The target was an excisionase-family DNA-binding domain protein from Sporomusaceae, and the binder was an antibody Fv.

Target sequence: MTCKCGIDLTPKAKFCPECGTPAPKPEPLKESKIEEILTTYEAAEFLKISRWKIYDLIRKKQIPFKEVGTQKRFVKARLIEWMQV

Starting design: VH: EVQLVESGGGVVQPGRSLRLSCAASGFTDNSLEMHWVRQAPGKGLEWVAVIEGSGSTTYYADSVKGRFTISRDNSKSTLYLQMNNLRAEDTAVYYCARGQRIYDSSSGSRTLGLLYWGQGTLVTVSS VL: QSVLTQPPSVSAAPGQKVTISCSGSSSNIGFTDVSWYQQLPGTAPKLLIYDDNKRLSGIPDRFSGSKSGTSATLGITGLQTGDEADYYCGTDDVSAKTWVFGGGTKLTVL

The site was largely helical, including target Tyr41, Glu42, Glu45, Arg51, Trp52, Tyr55, Asp56, Ile58 and Arg59, with Thr39, Ser50 and Thr70 in loops and Lys72 in a strand. Binder residues are labelled heavy or light and numbered sequentially along each chain; all others belong to the target. Every structure and binding change described here was computed, and none was measured.

With light K97Y, predicted affinity rose. The lysine in CDR-L3 had only rested against Trp52, whereas the tyrosine also lay against Asp56 and hydrogen-bonded to it, plausibly anchoring the loop. The pose shifted, giving light Val94 a backbone hydrogen bond to Arg59 and costing heavy Thr111 its bonds to Glu42 and Glu45. This variant became the incumbent.

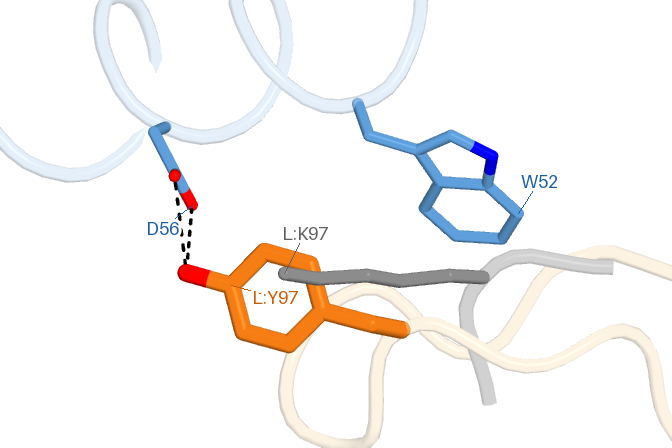
Light K97Y beside Trp52 and Asp56, with the old side chain gray, the new one orange and target residues blue. Throughout, dashed lines are the polar contacts of just the one model drawn; a bond that most other predictions lack is treated as absent in the text.

Heavy Y59K + light D92N + light Y97N sent computed binding sharply down. No reliable pose emerged, so the new contacts were unknown. The swaps removed two aromatic partners of Trp52 and the charge that light Asp92 had paired with Arg51, any of which could have mattered.

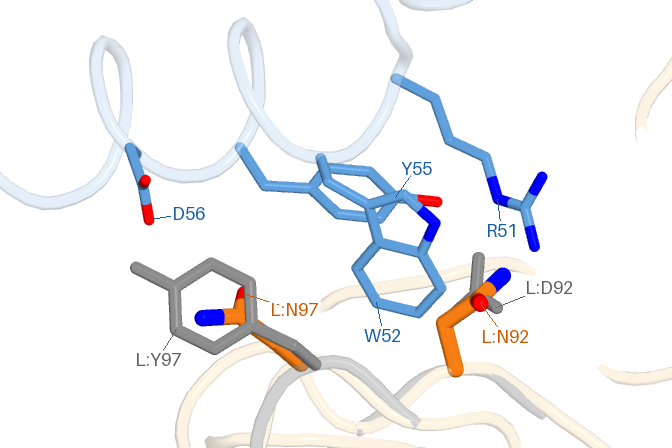
Light D92N + Y97N laid onto the earlier pose, with Arg51, Trp52, Tyr55 and Asp56.

Light Y97F lowered predicted affinity. Phenylalanine still touched Trp52 and Asp56 but lacked the hydroxyl to bond with the latter, and in the shifted pose light Val94 lost Arg59. New heavy-chain contacts with Ser50 and Trp52 did not compensate, suggesting that the hydroxyl mattered.

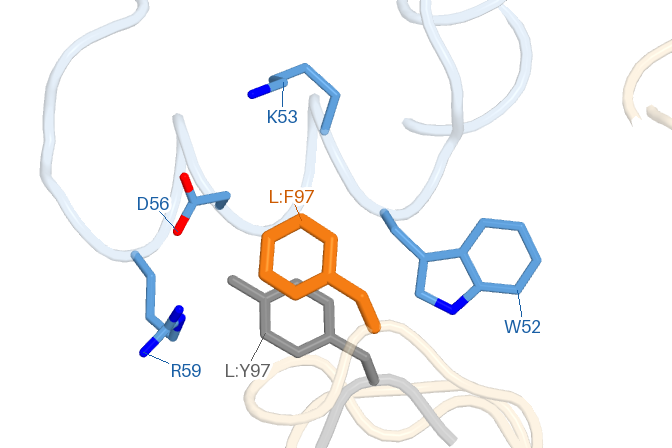
Light Y97F with Trp52, Lys53, Asp56 and Arg59.

For heavy E33Y + heavy S109K + light S95F, predicted affinity fell steeply, and the complex could not be modelled with confidence. Heavy Glu33 had formed a salt bridge with Arg51, heavy Ser109 had hydrogen-bonded to Glu42, and light Ser95 had grazed Arg59. Their effects could not be separated.

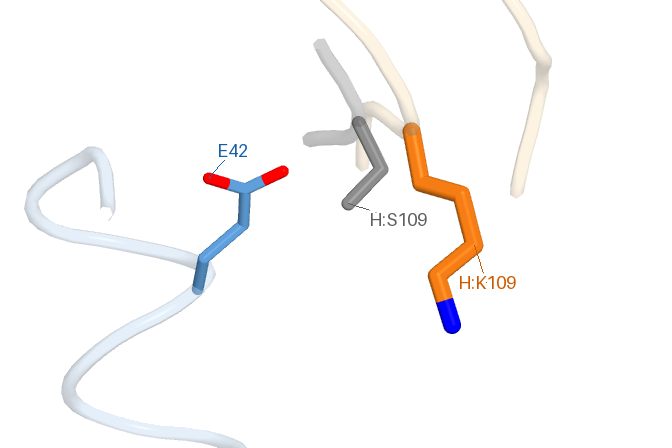
Heavy S109K laid onto the earlier pose, with Glu42.

Light V94H drove computed binding far down. Histidine kept valine's contact with Tyr55 but lost both the packing and the backbone bond with Arg59. The pose moved, and the salt bridge from heavy Arg101 to Glu45 broke. This CDR-L3 position probably had little room for a larger side chain.

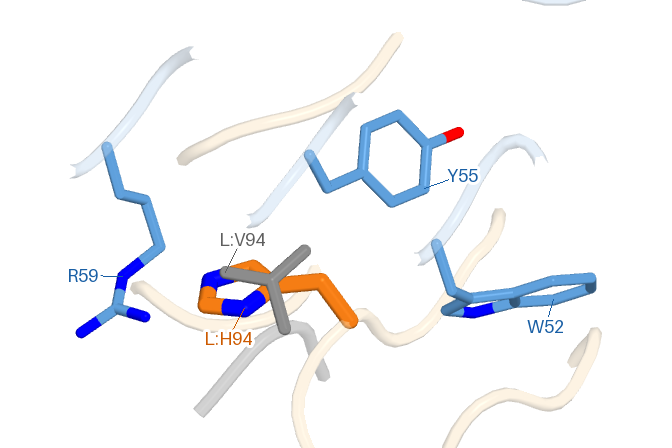
Light V94H with Trp52, Tyr55 and Arg59.

Computed binding went up with heavy R110S + light T32V, which became the incumbent. The CDR-H3 arginine had leaned on Tyr41, while serine made no persistent contact in the shifted pose. Valine, like threonine, lay against Tyr55, where a wholly nonpolar side chain may have suited the ring. The contacts did not clearly explain the gain.

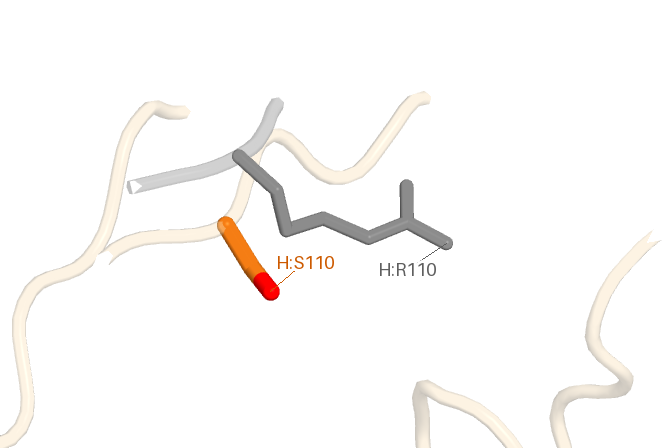
Heavy R110S, with the old binder laid onto the new pose and no target residue close enough to draw.

Heavy T57E + heavy T111H + light T98Q raised predicted affinity and was carried forward. In CDR-H2, glutamate turned a glancing contact with Ser50 into a hydrogen bond. Histidine only brushed Thr39 and Tyr41, where threonine had packed against Tyr41, and light position 98 stayed marginal to Trp52. Heavy Leu112 gained contact with Arg51. The new contacts may have helped, but no swap was tested alone.

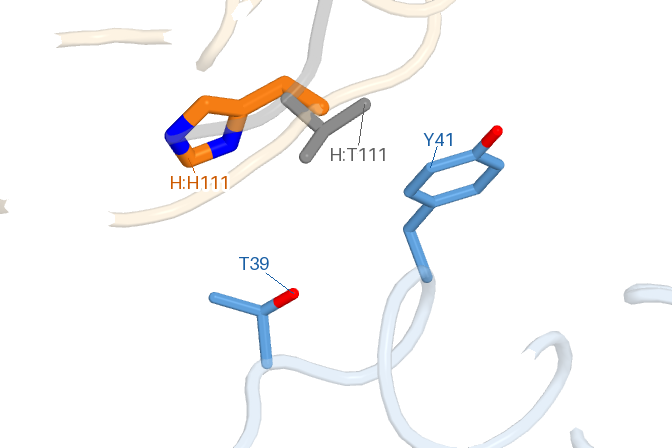
Heavy T111H with Thr39 and Tyr41.

Heavy S107T left computed binding essentially unchanged, and the incumbent stayed. Neither side chain made lasting contact from this part of CDR-H3.

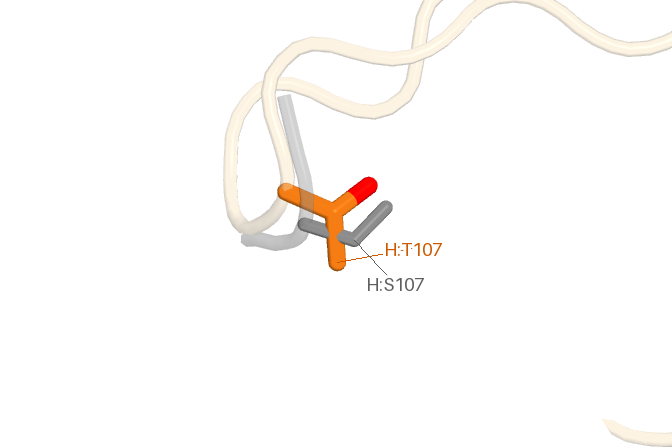
Heavy S107T, with the old binder laid onto the new pose and no target residue within drawing range.

With heavy E33Q + heavy Y59M + light F31Y, predicted affinity fell a long way, and no dependable pose was found. The swaps neutralized a partner of Arg51, removed a ring from Trp52, and added a hydroxyl to light Phe31, which had nestled among Tyr55, Ile58, Arg59 and Lys72. The cause remained unresolved.

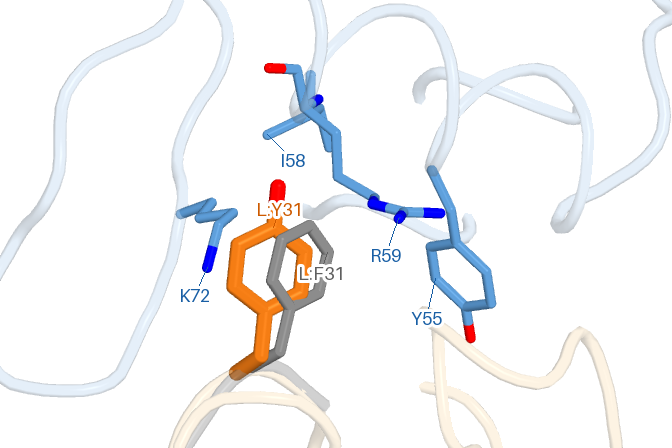
Light F31Y laid onto the earlier pose, with Tyr55, Ile58, Arg59 and Lys72.

Light V94L + light Y97P took computed binding steeply down. Leucine touched Tyr55 and Ile58 but lost Arg59, while proline met Trp52 and Tyr55 but lost Asp56. Both hydrogen bonds from these positions disappeared, and the shifted pose also cost heavy Ser110 the backbone bonds it had by then made to Thr39 and Glu42.

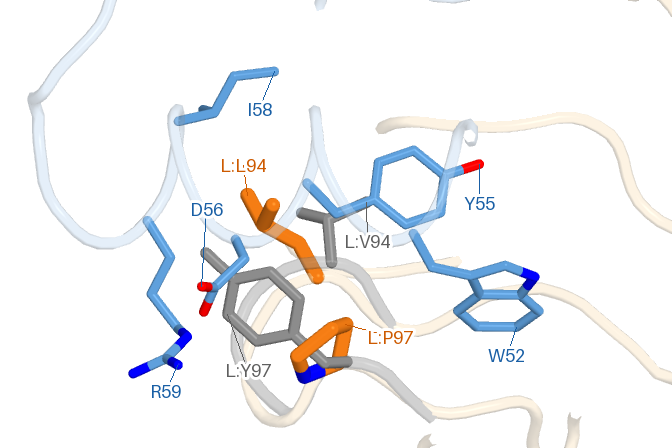
Light V94L + Y97P, with the old binder laid onto the new pose, near Trp52, Tyr55, Asp56, Ile58 and Arg59.

Predicted affinity held about level with heavy S109T + light W99T, which was not adopted. Heavy Thr109 settled against Thr39, which serine had only skimmed, and light position 99 remained peripheral to Trp52. Light Tyr97 lost its Trp52 packing, so small gains and losses may have cancelled.

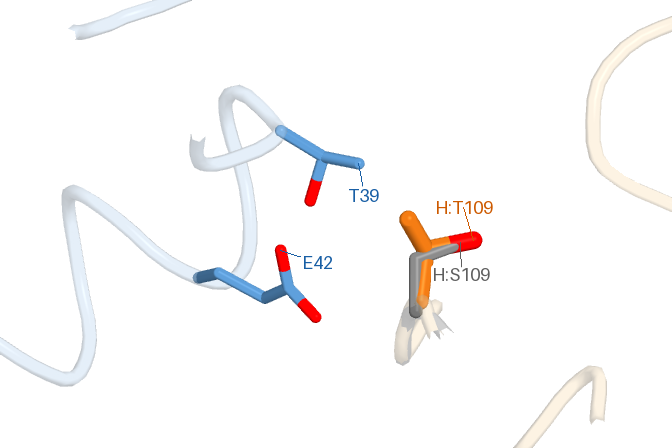
Heavy S109T, with the old binder laid onto the new pose, near Thr39 and Glu42.

Heavy E33Q + heavy Y59L + light Q98E lowered computed binding. Glutamine reduced the Arg51 salt bridge to a hydrogen bond, a likely cost. Leucine still met Trp52, and light position 98 still only grazed it. As the pose moved, heavy Ser109 took over contact with Glu42 from heavy Ser110.

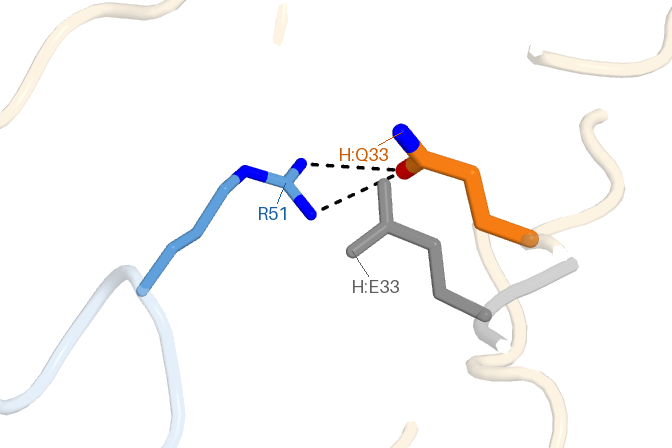
Heavy E33Q with Arg51.

Predicted affinity fell with heavy L112F + light Y97F. Heavy Phe112 kept leucine's contacts with Tyr41 and Arg51, while light Phe97 again lacked the hydrogen bond to Asp56. Since light Y97F had been unfavorable alone, it could have accounted for the decline.

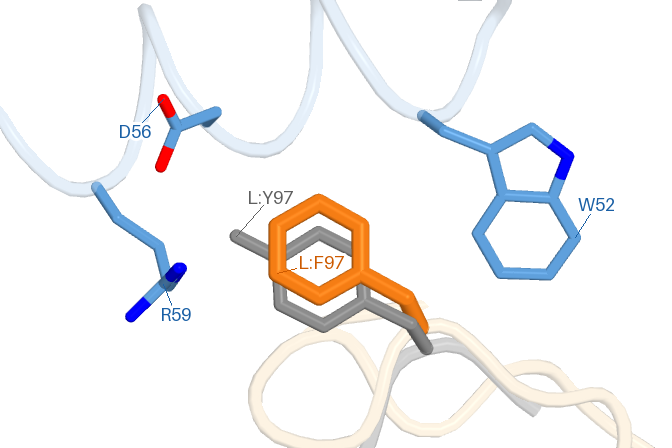
Light Y97F with Trp52, Asp56 and Arg59.

For heavy S56D + light F31A + light Y97M, computed binding went far down. Heavy position 56 stayed clear of the target. Alanine gave up the CDR-L1 phenylalanine's broad packing and its backbone bond to Lys72, merely brushing Thr70, and methionine kept Trp52 but lost Asp56. Losing both rings probably undermined the light chain's grip.

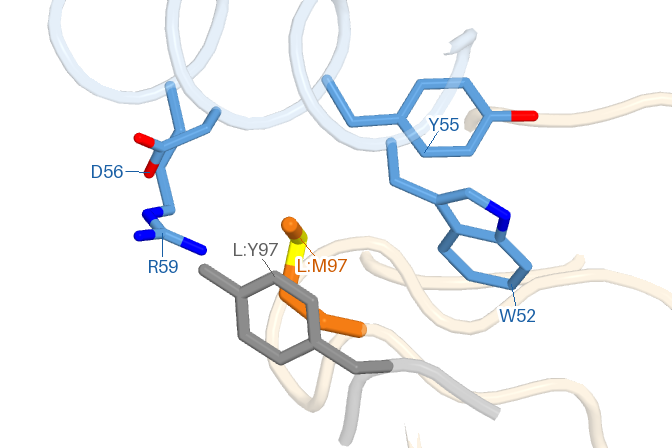
Light Y97M with Trp52, Tyr55, Asp56 and Arg59.

Heavy E33D + light S95N + light Y97F brought a large fall in predicted affinity. Aspartate preserved the Arg51 salt bridge, and asparagine turned a faint Arg59 contact into a hydrogen bond. However, phenylalanine lost Asp56 entirely and heavy Glu57 lost its bond to Ser50, which may have outweighed that gain.

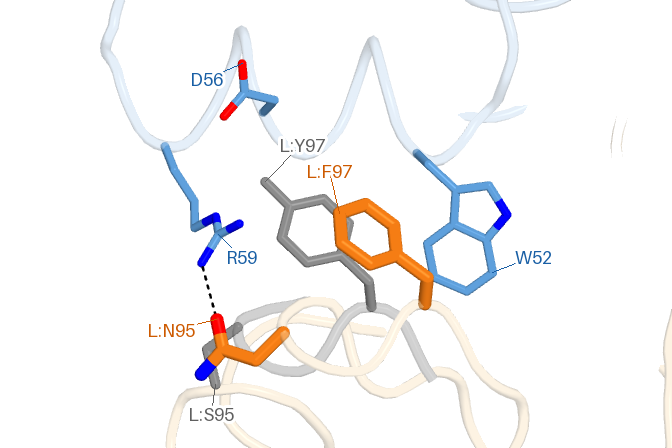
Light S95N + Y97F with Trp52, Asp56 and Arg59.

Computed binding went down sharply with heavy S110R + light V94L. Arginine kept serine's backbone bonds to Thr39 and Glu42 but not its packing against Tyr41 and Glu42. Leucine met Trp52 and Tyr55 and again lost Arg59. The backbone bond from light Phe31 to Lys72 also vanished, consistent with a disturbed light-chain fit.

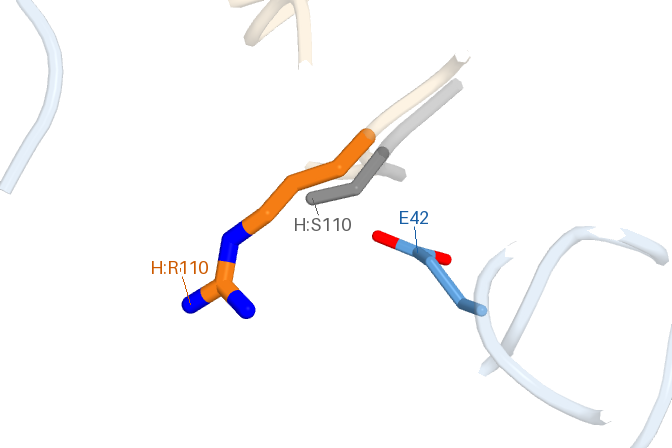
Heavy S110R, with the old binder laid onto the new pose, near Glu42.

The best design carried heavy T57E + R110S + T111H and light T32V + K97Y + T98Q. Its predicted affinity was far above that of the starting design, although its modelled interface was only moderately confident.

Final design: VH: EVQLVESGGGVVQPGRSLRLSCAASGFTDNSLEMHWVRQAPGKGLEWVAVIEGSGSETYYADSVKGRFTISRDNSKSTLYLQMNNLRAEDTAVYYCARGQRIYDSSSGSSHLGLLYWGQGTLVTVSS VL: QSVLTQPPSVSAAPGQKVTISCSGSSSNIGFVDVSWYQQLPGTAPKLLIYDDNKRLSGIPDRFSGSKSGTSATLGITGLQTGDEADYYCGTDDVSAYQWVFGGGTKLTVL

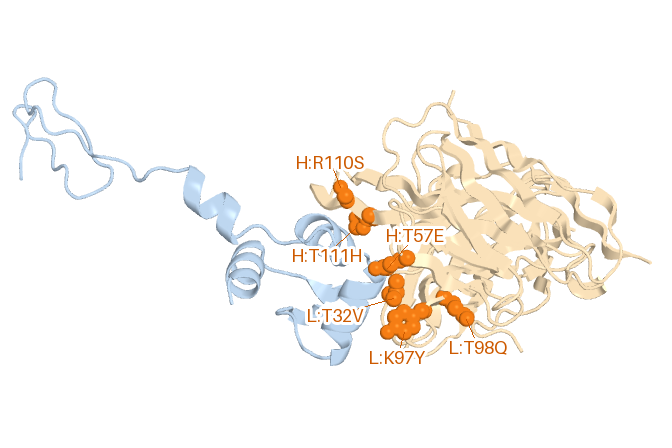
The final complex, with the target pale blue, the binder pale orange and side chains that differ from the start as orange spheres.

The predictions favored a close light-chain fit along the helix bearing Trp52, Tyr55, Asp56 and Arg59. Single swaps gave the clearest evidence: tyrosine at light 97, with a hydroxyl for Asp56, and compact valine at light 94, against Tyr55 and Arg59. Support for the rest came from combined swaps or contacts alone. Light Phe31 and Val32 provided nonpolar cover for Tyr55, heavy Tyr59 offered a ring to Trp52, and heavy Glu33 and light Asp92 supplied negative charge for Arg51. Heavy Glu57 bonded to Ser50, heavy Arg101 paired with Glu45, and small heavy Ser110 and nonpolar Leu112 lay against Tyr41. The changes to avoid, on these predictions, were losing the hydroxyl at light 97, enlarging light 94 and, less certainly, shrinking light Phe31 or neutralizing the acids facing Arg51.